User: The target is SET domain-containing protein-lysine N-methyltransferase.

Target sequence: MNKDIIVKKSKINKKGVFAARDFNKGEVVLKWNPKILEKSEVQKLKDSQKHYLYENGKDKYFLMQSPEKFVNHSCEANTQVKNSCDVAVRDIKKGEEITSDYGKGGSISFVCQCGSKNCRGVIK

Starting minibinder sequence: GNEQRMLVNKLAPRVAREILRVLKTGRARYVEMPDGYRVRIVQYGDVVELELRRDGEIKARIAIPINEKLKRESAAKRHAKLALTFLLEQLQ

Co-folded model of the target and the binder:
């Protein structure tokens, strides 16, 4: 269990990931531990699982697991994705929600509820 | 265009109410559309998915993540407008 983060109710979505300590800019906040799937396995996924599917660009697919699947999108995110990790793009204080800019919405587009001033509305 | 925006505004209140009903009951709902299309509204885990369908096929889909705000009619309506706009744009 990762002691540096906590999963709890979010204002963005049903759940979110929150900092349990301060992080400095450039720190790895969370390293992903997804289930790695082949294309044929993706075709067998339940619809409820497809929202957590992320393509790594090499004919491999990541099915995000707890806790990384609960990192919400924000159009003004405090992390970026780097090497299958959420990496702080600025200092993050304990208690802040950890967010990432998904860029595109993975396998299914979604309505963004991040609340930021420059929210893109729909992420595709 | 203008006709698409008017359709979105006309249907968004109905879609919003059906989203709220899905959140309460867990049962899928449908909203009829012009030209043989339907919007299926269904909860899959932590999202409500809107599926634009015709002839038994999904033509476009979009997810609305569930949070406490989505349970309010005004938020559901705002999100329904965004979702419907996106769905109709996929037909062009």
């Amino acid at each position: 269990m990762n002691k540096d983060i906590i999963v709890k109710k979010s204002k963005i979505n049903k759940k979110g990931v929150f900092a349990a300590r301060d992080f400095n800019k450039g720190e790895v906040v969370l390293k992903w531990n997804p289930k790695i799937l082949e294309k044929s396995e993706v075709q067998k996924l339940k619809d409820s699982q497809k929202h957590y599917l992320y393509e790594n660009g090499k004919d491999k697919y990541f099915l995000m697991q707890s806790p990384e699947k609960f990192v919400n999108h924000s159009c003004e995110a405090n992390t970026q994705v780097k090497n299958s990790c959420d990496v702080a793009v600025r200092d993050i204080k304990k208690g802040e929600e950890i967010t990432s800019d998904y860029g595109k919405g993975g396998s299914i587009s979604f309505v963004c509820q991040c609340g930021s001033k420059n929210c893109r509305g729909v992420i595709k | 265009g203008n006709e698409q925006r008017m359709l979105v505004n006309k249907l968004a209140p109905r879609v919003a109410r059906e989203i709220l009903r899905v959140l309460k009951t867990g049962r899928a709902r449908y909203v009829e559309m012009p030209d043989g299309y339907r919007v299926r509204i269904v909860q899959y885990g932590d999202v409500v998915e809107l599926e634009l369908r015709r002839d038994g096929e999904i033509k476009a889909r979009i997810a609305i993540p569930i949070n406490e705000k989505l349970k309010r009619e005004s938020a559901a309506k705002r999100h329904a407008k965004l979702a419907l706009t996106f769905l109709l744009e996929q037909l062009q």

All structures and effects discussed here are computed predictions, not measurements, so real binding may differ.

Is binding better after the binder replacement Y44->H, or not?

Model: Not better; it is predicted to be about unchanged. On the binder's second strand, Y44 rests against target D47 and hydrogen bonds to it. Histidine keeps the contact without the bond, while binder E49 gains a hydrogen bond to target H51, perhaps compensating. The starting design remains the current lead.

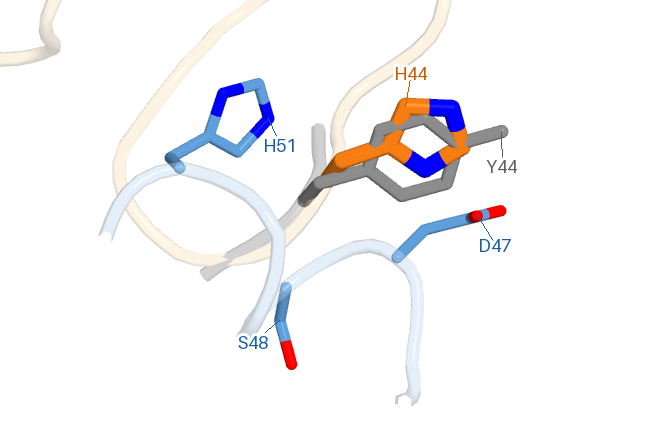
Y44->H beside target D47, S48 and H51, with the old side chain gray, the new one orange and target residues blue. Dashes in these pictures mark polar contacts in a single prediction; some don't hold up in repeat predictions, and the text doesn't count them.

User: Would D46->T, N67->D and H79->F make a stronger or a weaker candidate?

Model: Far weaker, the prediction suggests. In the current lead's loops, D46 forms a salt bridge with target K14 and a hydrogen bond with Y52, while binder N67 bonds to the target backbone at K11 and I12. Both N67 and H79, on the binder's second helix, bond to target Q113. The candidate cannot be placed reliably, so lost polar pairing is only a plausible cause.

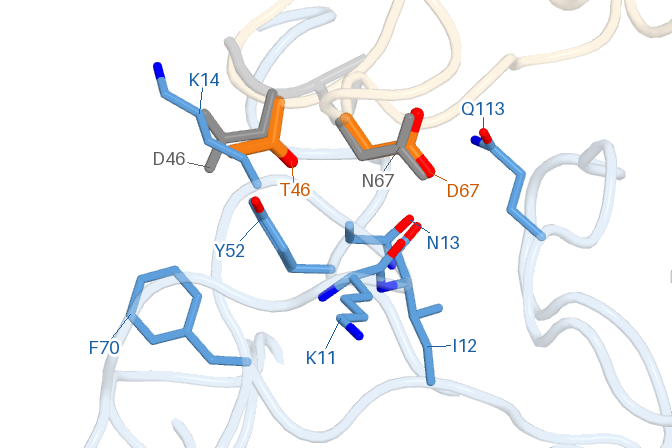
N67->D and D46->T laid onto the earlier pose, near target K11, I12, K14, Y52 and Q113.

User: Does a candidate with I62->T, A63->S and I64->W bind less or more avidly than the current lead?

Model: Much less avidly, as modelled. These positions lie on the binder's fourth strand, where A63 pairs backbone to backbone with target S109 and V111, and both isoleucines lean on V111. No dependable pose emerges. Added polarity and a bulky tryptophan may suit this close, largely nonpolar fit poorly, but their effects cannot be separated.

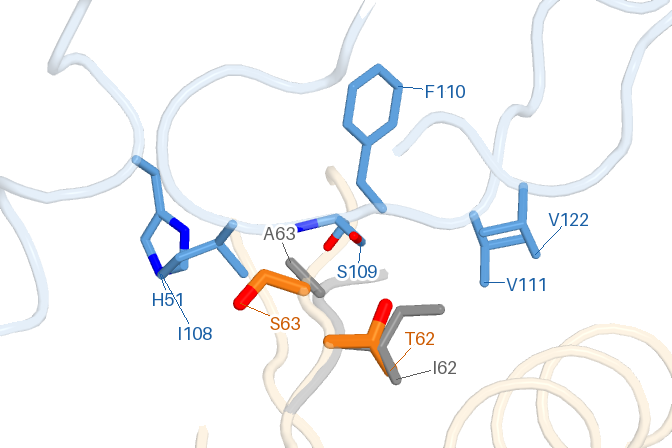
I62->T and A63->S laid onto the earlier pose, near target S109, F110, V111 and V122.

User: Is complex formation favoured or disfavoured by D46->K?

Model: Strongly disfavoured in the prediction. The binder's aspartate pairs with target K14, whereas lysine would bring like charges together. That may be why the binder shifts: K46 now meets target F70 and Y102 and hydrogen bonds to N72 and the K15 backbone. Binder Y44, V47 and I62 lose their respective contacts with target D47, H51 and V122.

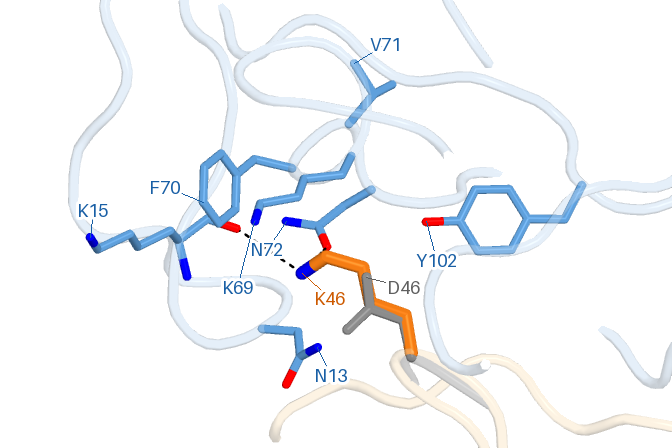
D46->K with the old binder laid onto the new pose, near target K15, F70, N72 and Y102.

User: Does P65->V disrupt the binder's association with the target?

Model: Yes, association is expected to weaken. P65, at the end of the fourth strand, nestles against target N13 and F110. Valine keeps the N13 contact and a backbone hydrogen bond to target Q113 but loses F110, and neighbouring binder I66 loses its backbone pairing with target K14. Proline's rigid ring may hold this stretch in a useful shape.

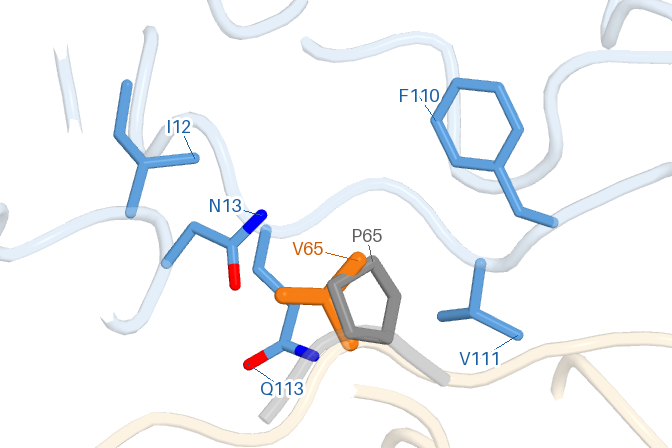
P65->V among target N13, F110 and Q113.

User: Would swapping the current lead for a candidate with P65->E, N67->D and L82->E improve our hit?

Model: No, a large setback is predicted. Binder P65 and, on the second helix, L82 ordinarily cover target F110 and V111, while binder N67 bonds to the target backbone. The candidate has no trustworthy placement. Carboxylates are costly to bury, and aspartate lacks asparagine's hydrogen bond donor, so any of the replacements could contribute.

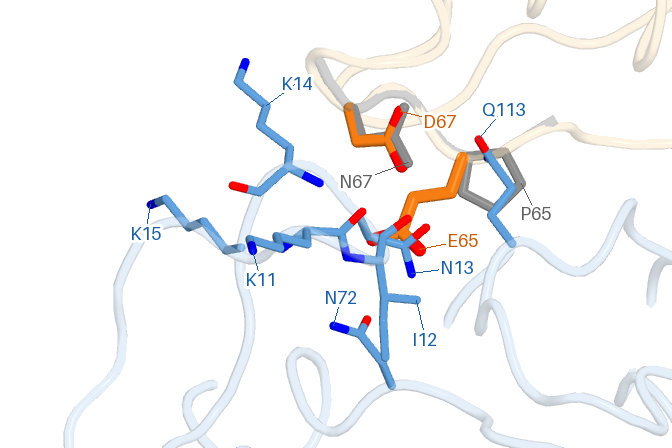
P65->E and N67->D laid onto the earlier pose, near target K11, I12, N13 and Q113.

User: Is binding better after E49->D and H79->R, or not?

Model: Better, yes, according to the prediction. On the binder's third strand, E49 only grazes target H51 and I108, whereas the shorter D49 hydrogen bonds to H51. Binder R79 reproduces histidine's contacts with target V111 and Q113. The new bond is a possible explanation, though neither replacement is isolated. Both are carried into the current lead.

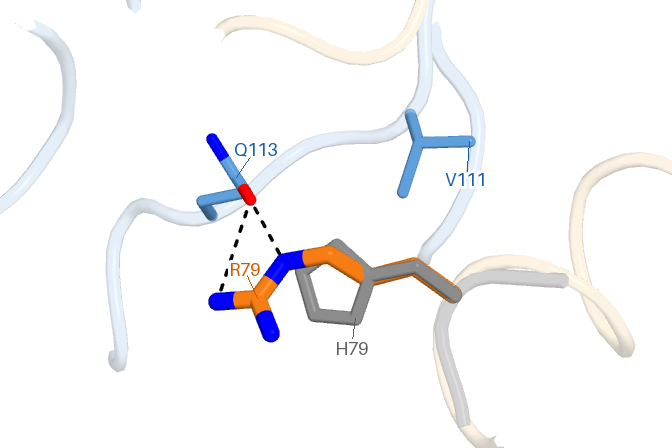
H79->R beside target V111 and Q113.

User: Would R79->M make a stronger or a weaker candidate?

Model: Neither; its predicted binding is about equivalent. Methionine still touches target Q113 but gives up arginine's hydrogen bond there and its contact with V111. Binder N67 picks up a bond to Q113, which may offset the loss. The current lead keeps R79.

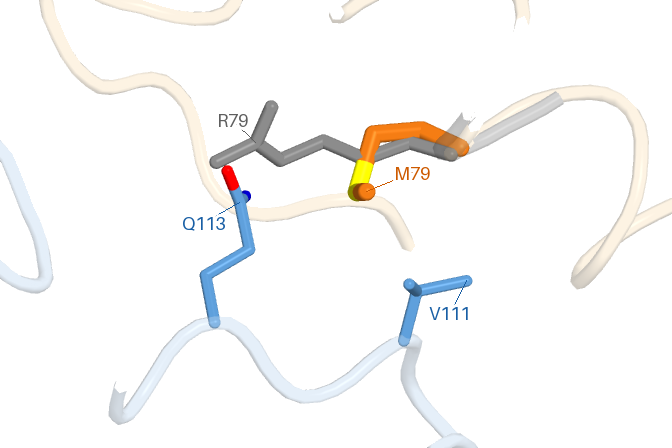
R79->M beside target V111 and Q113.

User: With D46->K and A63->Y, does the candidate bind less or more avidly than the current lead?

Model: Far less avidly, by prediction. In the current lead, D46 pairs with target K14, and binder A63 lies against target F110. The candidate's position is too uncertain to assign new contacts. D46->K is already very damaging alone and could account for this, so little can be concluded about the tyrosine.

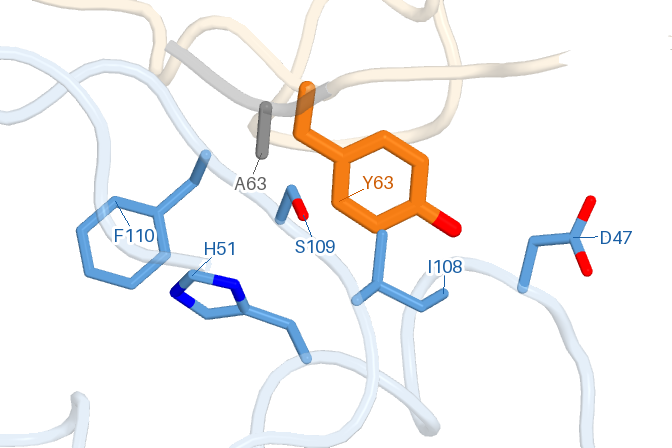
A63->Y near target H51, I108, S109 and F110.

User: Is complex formation favoured or disfavoured by D49->T with L82->G?

Model: Disfavoured, as computed. Threonine loses the hydrogen bond from binder D49 to target H51. Glycine removes the leucine side chain covering target V111 and G121, and may also loosen the binder's helix. Binder Y44 additionally loses its bond to target D47 and its contact with S48. Either replacement could be responsible.

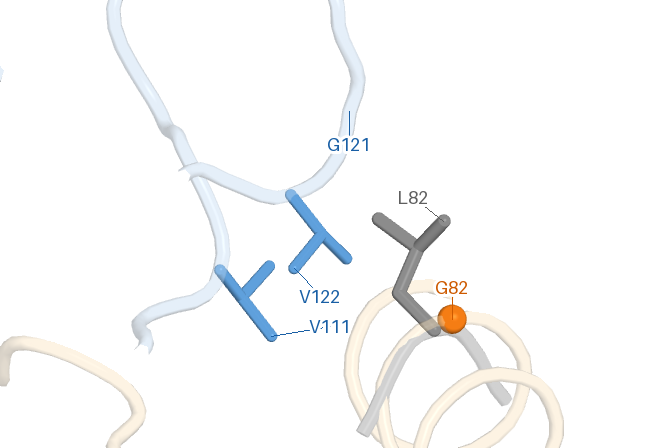
L82->G near target V111, G121 and V122.

User: Do V47->N, R61->V and R79->S together disrupt association?

Model: No, association is predicted to improve. On the binder's third strand, N47 keeps valine's contact with target H51 and adds a hydrogen bond, suiting that polar ring. On the fourth, V61 gives up arginine's salt bridge to target D47 and only skims I108. Binder S79 scarcely reaches target V111 and Q113, but its neighbour R78 now bonds to the backbone of target C112. The new bonds may outweigh the losses, though no single replacement can be credited. All three enter the current lead.

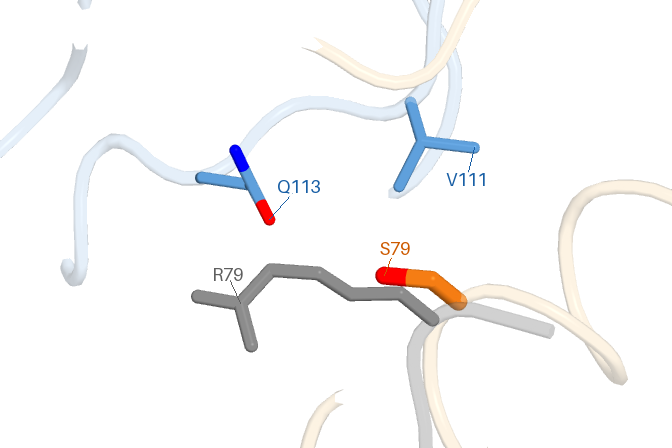
R79->S beside target V111 and Q113.

User: Would swapping the current lead for its A63->Y version improve our hit?

Model: Yes, an improvement is predicted. Tyrosine preserves the backbone pairing with target S109 and V111, and extends alanine's contact with F110 to H51, I108 and S109. The ring plausibly fills space that a methyl group leaves open. The gain comes even though binder D46 loses its salt bridge to target K14. It also suggests that D46->K drives the earlier paired setback, although the surrounding sequence now differs. Y63 joins the current lead.

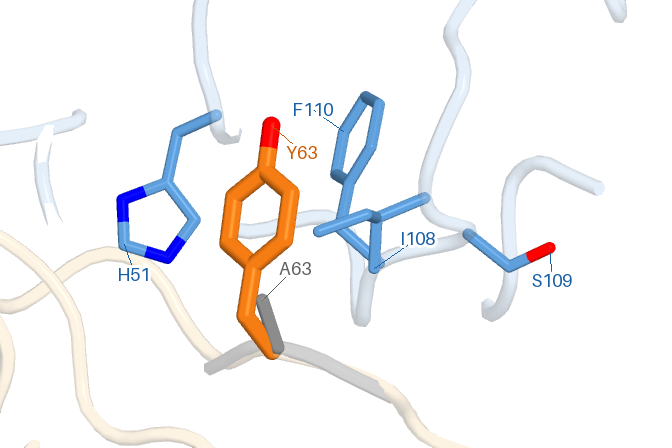
A63->Y among target H51, I108, S109 and F110.

User: Is binding better after Y63->I and R78->T, or not?

Model: Not better; it is predicted to be far worse. Isoleucine keeps the strand pairing and most of tyrosine's neighbours but no longer presses against target S109. On the binder's second helix, T78 loses arginine's bond to the target C112 backbone and finds no lasting partner. Losing the broad ring, arginine's reach or both may matter, and the return of the salt bridge from binder D46 to target K14 does not rescue the candidate.

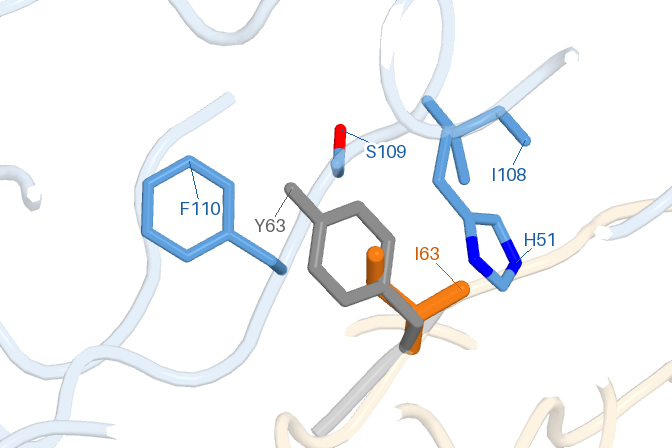
Y63->I among target H51, I108, S109 and F110.

User: Would Y44->E, N47->V and S79->R make a stronger or a weaker candidate?

Model: Much weaker, it seems from the prediction. In the current lead, Y44 rests on target D47 and S48, and binder N47 bonds to target H51. The candidate docks differently: its E44 has no stable partner, its V47 meets target K35, and its R79 reaches target I36, E38 and E41. Since V47 and R79 both occur in an earlier lead, repulsion between E44 and target D47 is a reasonable but unproven suspect.

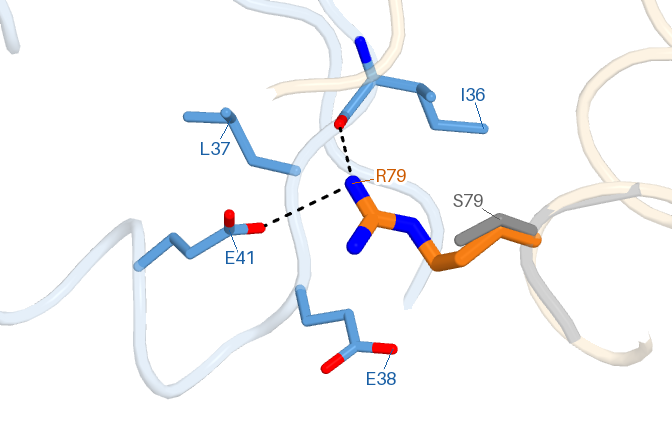
S79->R with the old binder laid onto the new pose, near target I36, L37, E38 and E41.

User: Does a candidate with Y44->A and V61->A bind less or more avidly?

Model: About equally avidly, as modelled. Binder A44 still touches target D47 but not S48, and binder A61 keeps little of valine's contact with target I108. Large side chains appear dispensable at these two strand positions. The current lead stays as it is.

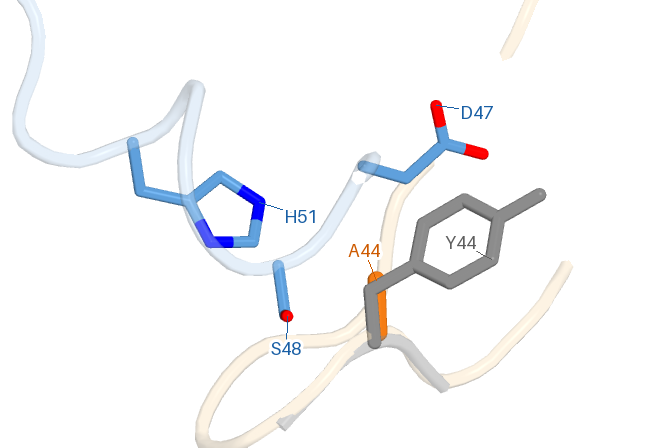
Y44->A near target D47, S48 and H51.

User: Is complex formation favoured or disfavoured by I64->T with E68->N?

Model: Disfavoured, the prediction indicates. Threonine keeps isoleucine's contact with target V111 and adds a hydrogen bond to Q113, but binder P65 loses its own backbone bond to Q113 and its contact with target F110. In the binder's loop, neutral N68 forfeits glutamate's salt bridge with target K9. Polar contacts gained elsewhere apparently fail to repay these losses, and the blame could lie with either replacement.

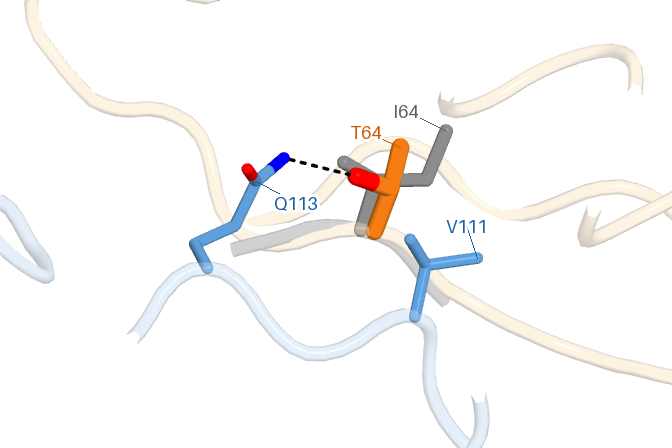
I64->T beside target V111 and Q113.

User: Do Y63->L, I66->A and F86->L disrupt association?

Model: Yes, severe disruption is expected. In the current lead, Y63 spans the target patch from H51 to F110, the loop residue I66 lies along target K14, and F86 on the second helix covers target S109, V122 and K124. Each replacement is smaller, so reduced surface coverage is a likely cause, but there is no reliable pose to confirm it.

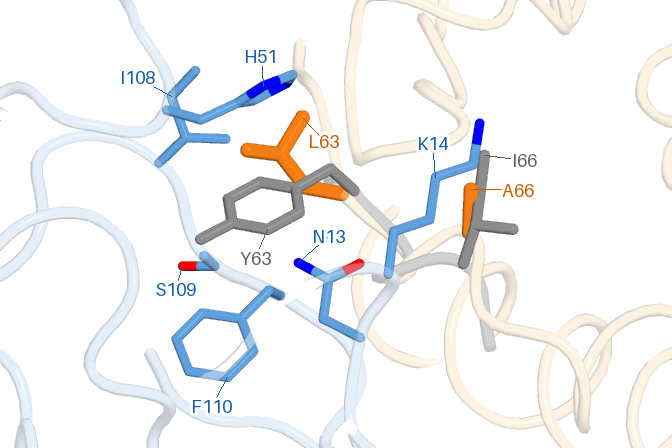
Y63->L and I66->A laid onto the earlier pose, near target N13, K14, H51 and F110.

User: Would swapping the current lead for the L70->M candidate improve our hit?

Model: No, it is predicted to be a lateral change. Leucine and methionine at this binder loop position both merely brush target Q113, so exchanging one nonpolar side chain for another probably changes little. L70 stays.

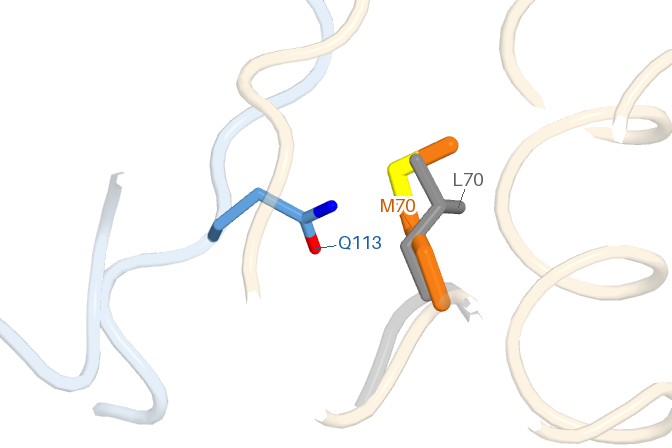
L70->M near target Q113.

User: Which design is best overall?

Model: It is the current lead, which carries V47->N, E49->D, R61->V, A63->Y and H79->S relative to the start. It is predicted to bind far better than the starting design, with a confidently modelled interface.

Final sequence: GNEQRMLVNKLAPRVAREILRVLKTGRARYVEMPDGYRVRIVQYGDNVDLELRRDGEIKAVIYIPINEKLKRESAAKRSAKLALTFLLEQLQ

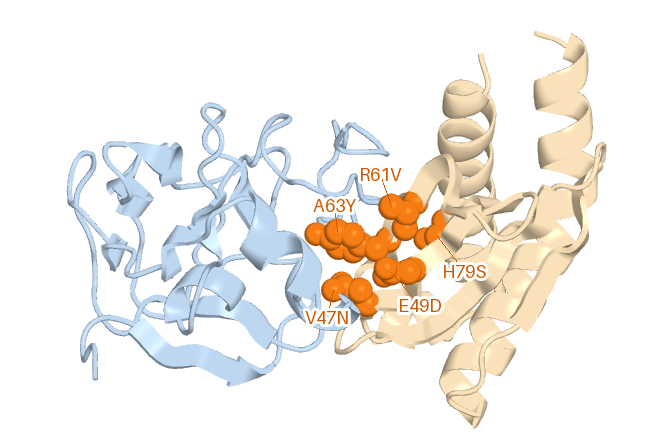
The whole final complex, with the target pale blue, the binder pale orange and side chains that differ from the start as orange spheres.

User: What does this target want from a binder?

Model: The predictions favour a binder strand that pairs with the target backbone at S109 and V111. On that strand, the clearest evidence supports tyrosine at 63, covering target H51, I108 and F110, and proline at 65, since each is tested alone. Nonpolar binder residues I62, I64, L82 and F86 cover the target surface around V111 and V122, though their support comes from combined replacements.

Around this core, the favoured design supplies polar partners, likewise not tested singly: N47 and D49 for target H51, a long R78 for the target C112 backbone, and acidic E68 for target K9. The binder loop also holds the target backbone through I66 and N67. Binder positions 44, 61, 70 and 79 tolerate some variation.

The predictions argue against lysine at binder position 46, beside target K14, where aspartate is preferred. More tentatively, they discourage an acid at binder position 44, near target D47, and shrinking the core side chains or making them polar or charged.